# Nanobody mutations at the interface with a bacterial DUF1036 domain-containing protein

Target, the DUF1036 domain-containing protein: MSLRFKNGYPSTIWTMIEWYHPGCPDGGDWEKAGWWKIDPGGSAIVYGDDLEDVNRYWYFYAQAADGAYWAGPYDEIVPYIAFDWCSNTANSNSFEIGMRELDINDNDDYTLTFVP

Starting nanobody, numbered sequentially: DVQLVESGGGVVQPGGSLRLSCVASGYTFGIANMGWYRQAPGKEREKVAHIYGGGRTNYADSAKGRFTISRDESKNTVYLQMNSLRPEDTAAYYCRARVLLSDDDYWGQGTLVTVSS

Predicted structure:
Amino acid sequence: MSLRFKNGYPSTIWTMIEWYHPGCPDGGDWEKAGWWKIDPGGSAIVYGDDLEDVNRYWYFYAQAADGAYWAGPYDEIVPYIAFDWCSNTANSNSFEIGMRELDINDNDDYTLTFVP
Amino acid sequence: DVQLVESGGGVVQPGGSLRLSCVASGYTFGIANMGWYRQAPGKEREKVAHIYGGGRTNYADSAKGRFTISRDESKNTVYLQMNSLRPEDTAAYYCRARVLLSDDDYWGQGTLVTVSS
């Protein structure tokens, strides 16, 4: 059971996710992780367990090498480096993004394909 | 890796306008943001404006309402439109880029802006 991000866009993408993790040890009730670098036609498993055991709603952000982006209104602070952090975690080398909501409904397995 | 080339600097009278350009080139990087910094003689380099991959912008207080950062449709060129210029805007202006999965800053060589009567 997994959440998979697939790159159906003709440029390389970098993506992150955030998911519900109540009582995350370092602060907050959500966990955020990134960056997966995915070349065109490629994919990555960004979460490796049953999805509905976590939450129906997941949050993501992606940007492409050509400047395209998949963003939304859910504010978050992320580092430039690879990370796996509780939601209230940040450092001085971080920046703001807007995440998009992903509704997996009642699925335990889901693939999100990034397209033009 | 990422190479940044600025242009558009020059000498202008107070109240005038200039548009700076920064062209990014290099291999496939996940540019997280690009921005402009400036350094006046005897002062520390300071942020002027940033534009992020998601289209969000951020300005220093000194730039708000007068300067506008924007990106070309090709997304490899960033502009700084500077209006209502003042003598205290005189500085070397530097383009900066940050990329995902890197701790490195990438800087251009700078372009000089002089505001004097």

All structures and binding outcomes described here are computed predictions, not measurements.

## 1. L100M

Nanobody L100, in CDR3, packs against target W14, W35, Q63 and F95. With methionine there, computed binding goes down sharply. The mutant cannot be placed reliably on the target, suggesting that this largely aromatic site needs leucine's branched shape as well as its hydrophobicity.

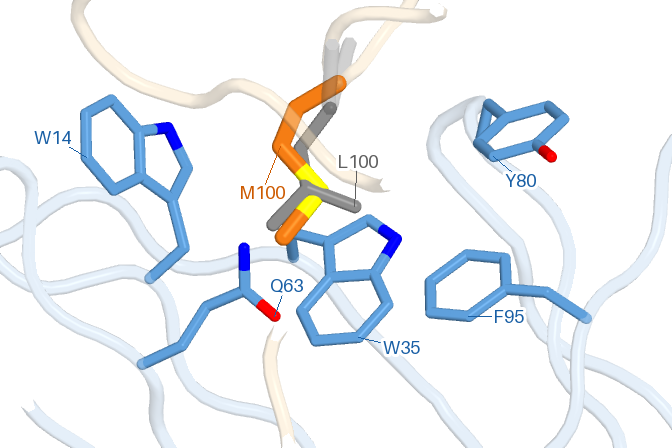
L100M beside target W14, W35, Q63, Y80 and F95, with the old side chain gray, the new one orange and target residues blue. Each close-up shows one of several predicted models, with close polar atoms joined by dashes; only those that persist from model to model count as bonds in the text.

## 2. L100F/L101V

L100 changes together with its neighbor L101, which packs on target W14, W35 and A82 and forms a backbone-to-backbone hydrogen bond with Y80. The predicted effect is strongly negative, and no dependable binding mode emerges. Phenylalanine may crowd the site, or valine may reach too little of it.

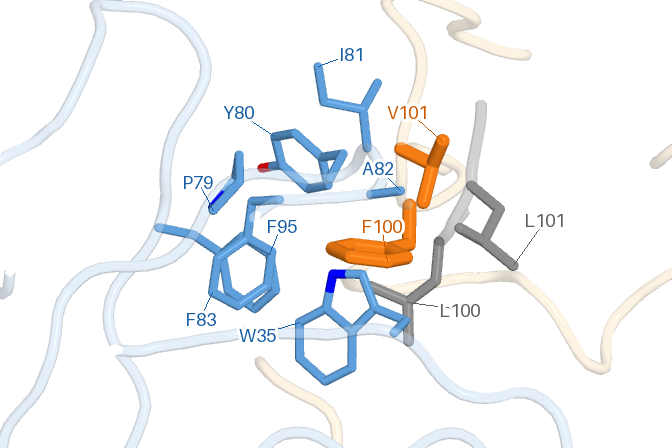
L100F/L101V laid onto the parent's pose, near target W35, Y80, A82 and F95.

## 3. N33H/L100D

In CDR1, N33 hydrogen-bonds to target Y80, while L100 lies against the target's tryptophans. The mutant comes out far behind in the prediction, with its position unresolved. Burying aspartate's charge among aromatic rings is probably costly, although the histidine may contribute.

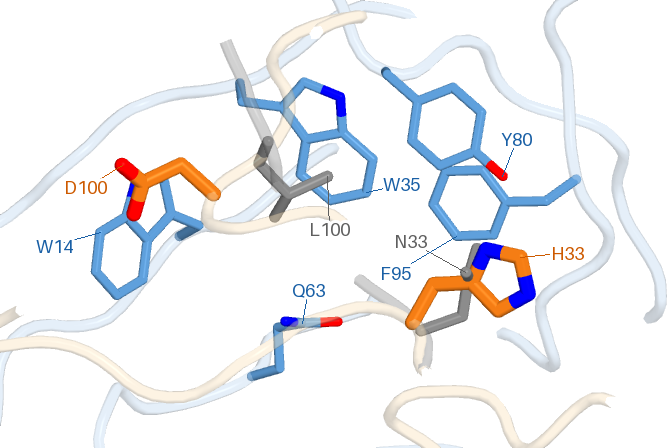
N33H/L100D laid onto the parent's pose, with target W14, W35, Q63, Y80 and F95.

## 4. G55V/L101Y

G55, in CDR2, only grazes target Y69, whereas L101 rests on W14, W35 and A82. Predicted affinity falls steeply, and no credible complex forms. Tyrosine could be too large for the leucine's place, or valine could strain the CDR2 turn.

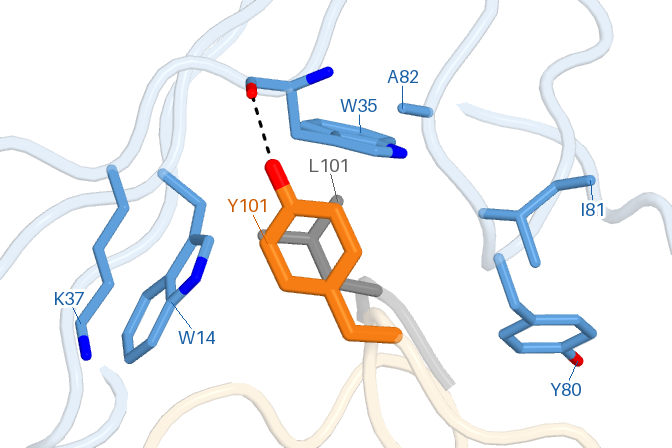
L101Y near target W14, W35, Y80 and A82.

## 5. R56K/L101W

CDR2 residue R56 forms salt bridges with target D75 and E96 and packs on I97; L101 contacts the tryptophans. Computed binding drops a long way, leaving no trustworthy pose. Lysine keeps the charge but may span the acids less well, and tryptophan may overfill the L101 site.

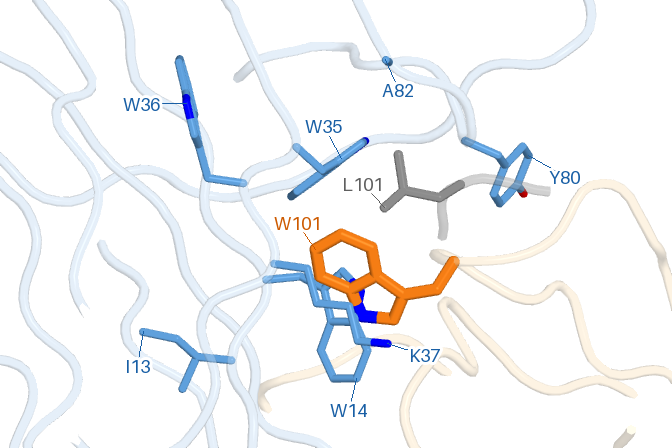
L101W laid onto the parent's pose, beside target W14, W35, Y80 and A82.

## 6. F29G/G53I

F29, in CDR1, brushes target W14 and A65, and G53, in CDR2, lies loosely by Y61, Q63, G67 and Y69. The predicted effect is positive, and this mutant becomes the parent.

I53 packs on target Q63 and G67, G29 stays peripheral, and L100 gains contact with Y80. Isoleucine plausibly fills space that glycine leaves empty, though removing the phenylalanine may also help.

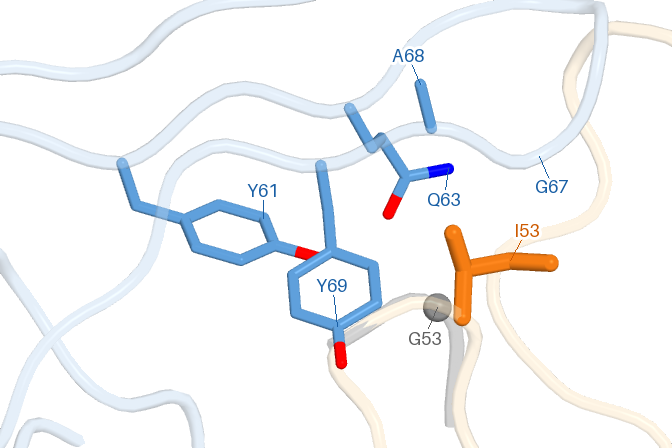
G53I beside target Y61, Q63, G67 and Y69.

## 7. G29Y/Y52R

G29 skims target W14, A64 and A65, and CDR2 residue Y52 packs on F95. In the prediction the mutant falls far behind the parent and has no settled placement. Arginine may suit this hydrophobic contact poorly, or a ring at position 29 may be unwelcome.

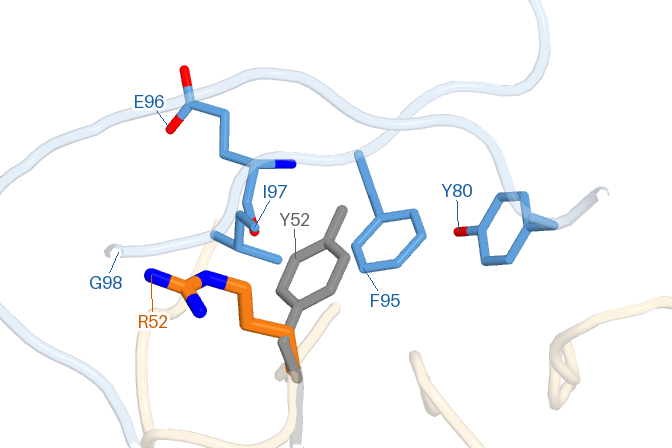
Y52R near target Y80, F95, E96 and I97.

## 8. R98L

R98, in CDR3, packs on target Y80 and hydrogen-bonds to N93. Predicted affinity falls markedly with leucine.

L98 still touches Y80, and nanobody R96 takes up a bond to N93, but A32 and N33 lose their contacts with Y80. The arginine therefore seems to help hold CDR1 against that ring.

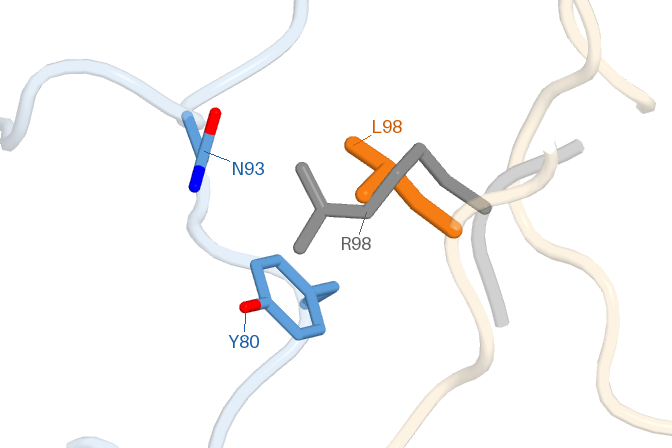
R98L with target Y80 and N93.

## 9. Y52V

Y52 lays its ring against target F95. Computed binding goes up with valine, and the mutation is carried forward.

V52 keeps the F95 contact, and nanobody R56 gains a hydrogen bond to the backbone of target G72. A smaller hydrophobic side chain may let CDR2 settle more favorably.

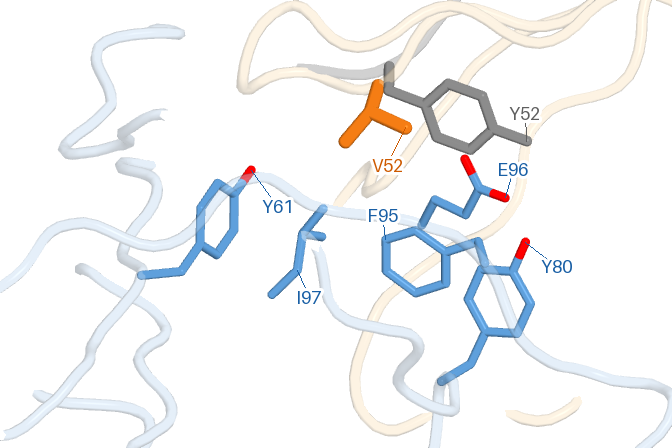
Y52V beside target Y61, F95 and I97.

## 10. Y27D/N33S

Y27, in CDR1, makes only glancing contact with target W14 and K37, while N33 hydrogen-bonds to Y80. The pair comes out ahead in the prediction and joins the parent.

S33 retains the hydrogen bond and also packs on Y80, whereas D27 has no persistent partner. A closer fit around Y80 is a plausible cause, but the mutations are not tested separately.

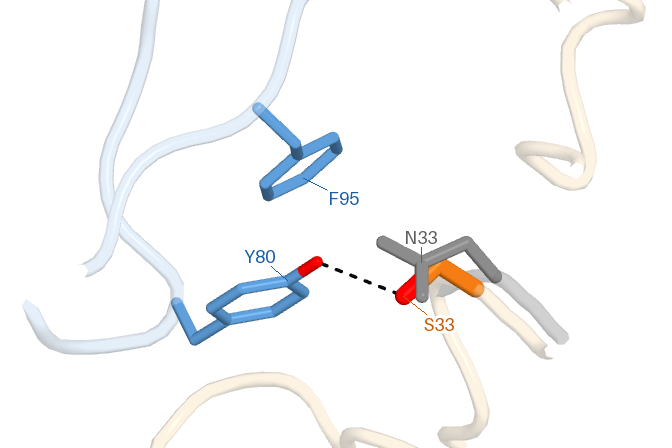
N33S with target Y80 and F95.

## 11. S33Y

S33 both packs on and hydrogen-bonds to target Y80. Predicted affinity is essentially unchanged with tyrosine, so the parent keeps serine. Y33 packs on Y80 without the hydrogen bond, suggesting that a larger contact surface can substitute for it.

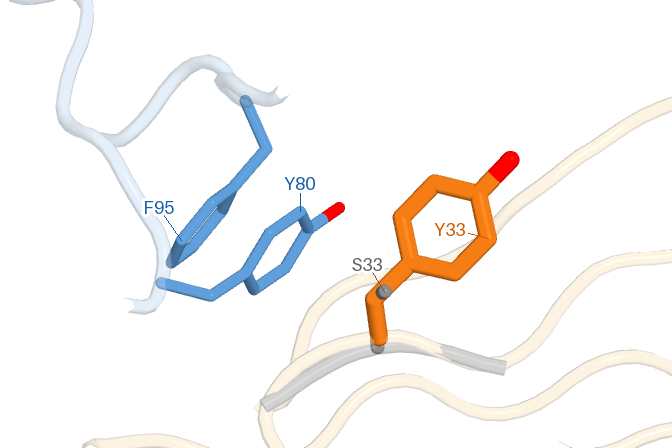
S33Y with target Y80 and F95.

## 12. G29F/I53G

These mutations restore the starting residues where G29 skims target W14, A64 and A65 and I53 packs on Q63 and G67. The predicted effect is large and negative.

F29 packs on A65, but G53 returns to marginal contact. This supports the value of G29 and I53 together, probably through the isoleucine's packing, without isolating either.

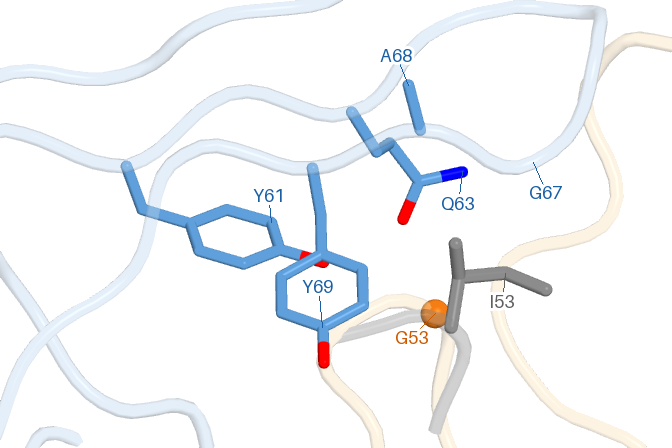
I53G beside target Y61, Q63, G67 and Y69.

## 13. G54F/L101I

The backbone of G54, in CDR2, hydrogen-bonds to target Y61, and L101 packs on W14, W35 and A82. Computed binding goes down substantially.

F54 packs on Y61, Y69, A71 and I97, but the Y61 hydrogen bond disappears, and nanobody R56 loses G72 and I97. I101 keeps the tryptophans and the Y80 backbone bond but loses A82. The added bulk may displace CDR2, and isoleucine may fit less well.

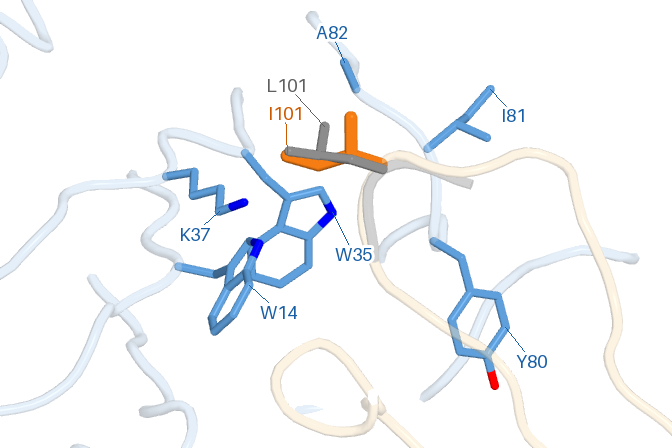
L101I near target W14, W35, Y80 and A82.

## 14. G30L/G54M

G30, in CDR1, lightly touches target W14 and Q63; G54 bonds to Y61 through its backbone. The prediction puts this mutant far behind.

L30 packs on W14, and M54 on Y61, Y69, A71, I97 and G98. Again the Y61 bond and the bond from nanobody R56 to G72 vanish. New packing at position 54 apparently cannot repay these losses, although L30 may share responsibility.

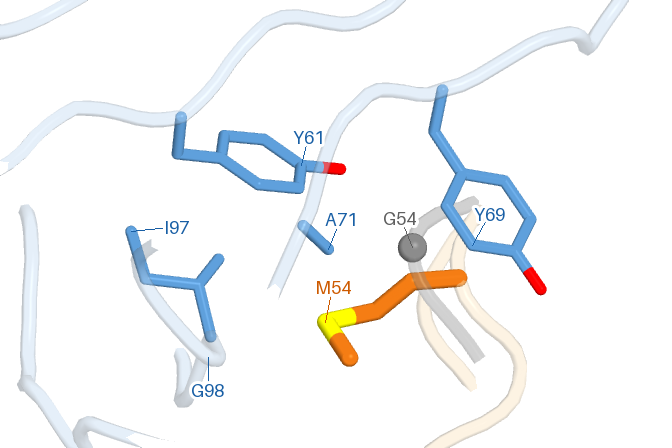
G54M among target Y61, Y69, A71, I97 and G98.

## 15. R98F

R98 lies against target Y80 and hydrogen-bonds to N93. With phenylalanine, predicted affinity falls.

F98 packs on both residues, and nanobody H50 gains a hydrogen bond to Y80, but the bond to N93 is gone. Like leucine, phenylalanine seems unable to replace a side chain that combines packing with a polar tip.

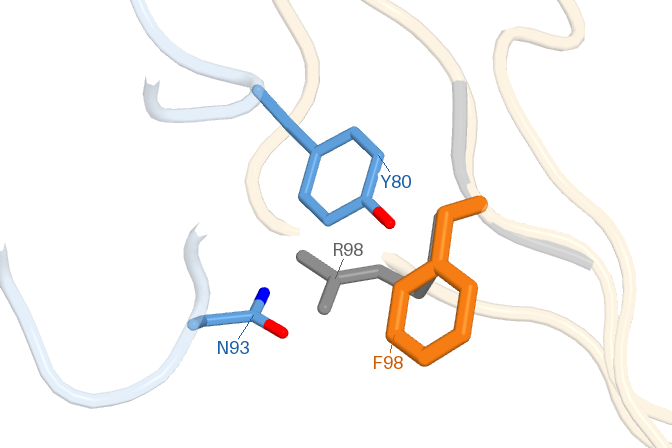
R98F with target Y80 and N93.

## 16. A32Q/L100S

A32, in CDR1, packs on target Y80 and F95, and L100 on W14, W35, Q63, Y80 and F95. The predicted effect is heavily negative.

The nanobody adopts a different pose. Q32 hydrogen-bonds to the backbone of the target's R56 and packs on that residue and Y57, while S100 contacts target V54 and bonds to its backbone. Making both hydrophobic contacts polar probably removes the hold on the original site.

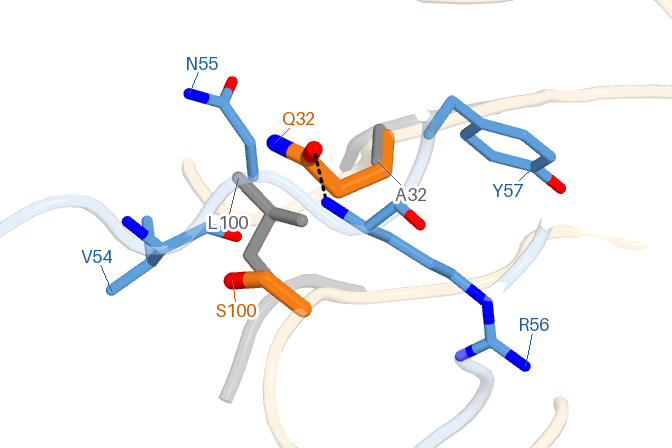
A32Q/L100S near target V54, N55, R56 and Y57, with the parent laid onto the new pose.

## 17. G30D/I31G

G30 sits at the fringe of target W14 and Q63, and the backbone of I31 hydrogen-bonds to Q63. Computed binding declines severely, and the pose becomes uncertain. Glycine could still make that bond, so contacts alone do not explain the result; CDR1 may change shape.

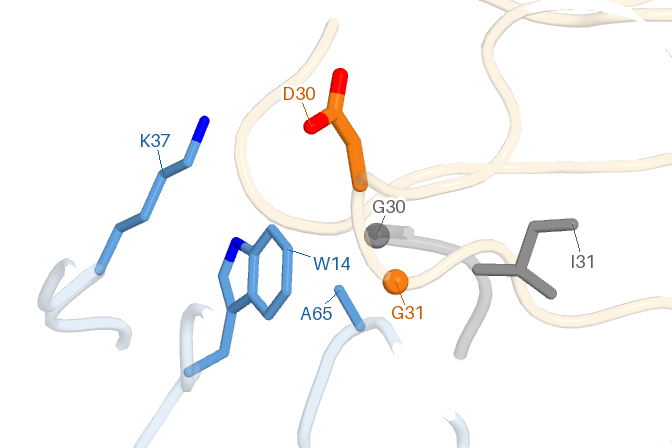
G30D/I31G near target W14, K37 and A65.

## 18. V52I/S102G

V52 packs on target F95, and S102, in CDR3, scarcely reaches Y80 and I81. The mutant finishes about level in the prediction, and the parent is retained. I52 adds contact with I97, while G102 has no steady contact. Both changes may be tolerated, or their effects may cancel.

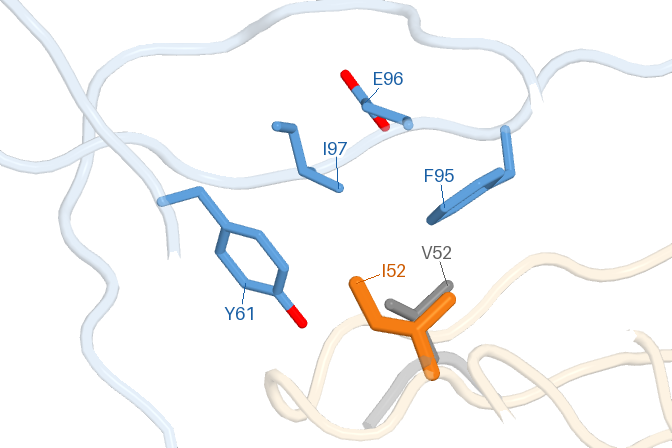
V52I beside target Y61, F95, E96 and I97.

## What the predictions favor

The best design carries Y27D/F29G/N33S/Y52V/G53I and comes out far ahead of the starting nanobody in predicted binding.

Final sequence: DVQLVESGGGVVQPGGSLRLSCVASGDTGGIASMGWYRQAPGKEREKVAHIVIGGRTNYADSAKGRFTISRDESKNTVYLQMNSLRPEDTAAYYCRARVLLSDDDYWGQGTLVTVSS

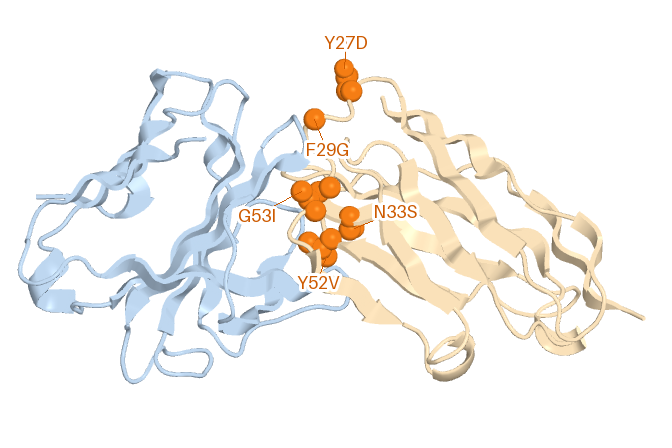
The final complex, with the target pale blue, the nanobody pale orange and side chains that differ from the start as orange spheres.

The predictions favor leucines at nanobody positions 100 and 101, against target W14, W35 and Y80, with L100 also reaching F95. Every mutant altering either fares much worse, though only L100M is tested alone. Arginine is preferred at 98, linking target Y80 and N93, and is best kept at 56, opposite D75 and E96.

In CDR2, the favored pattern is a branched hydrophobic residue at 52 against target F95, isoleucine at 53 against Q63 and G67, and glycine at 54, bonding to Y61. In CDR1, it is glycine at 29, an undisturbed G30 and I31 beside target Q63, alanine at 32, and serine or tyrosine at 33 against Y80.

The changes to avoid, on this computed evidence, are polar or charged residues at the hydrophobic contacts, purely hydrophobic replacements for R98, and bulk at 54 that trades hydrogen bonds for packing.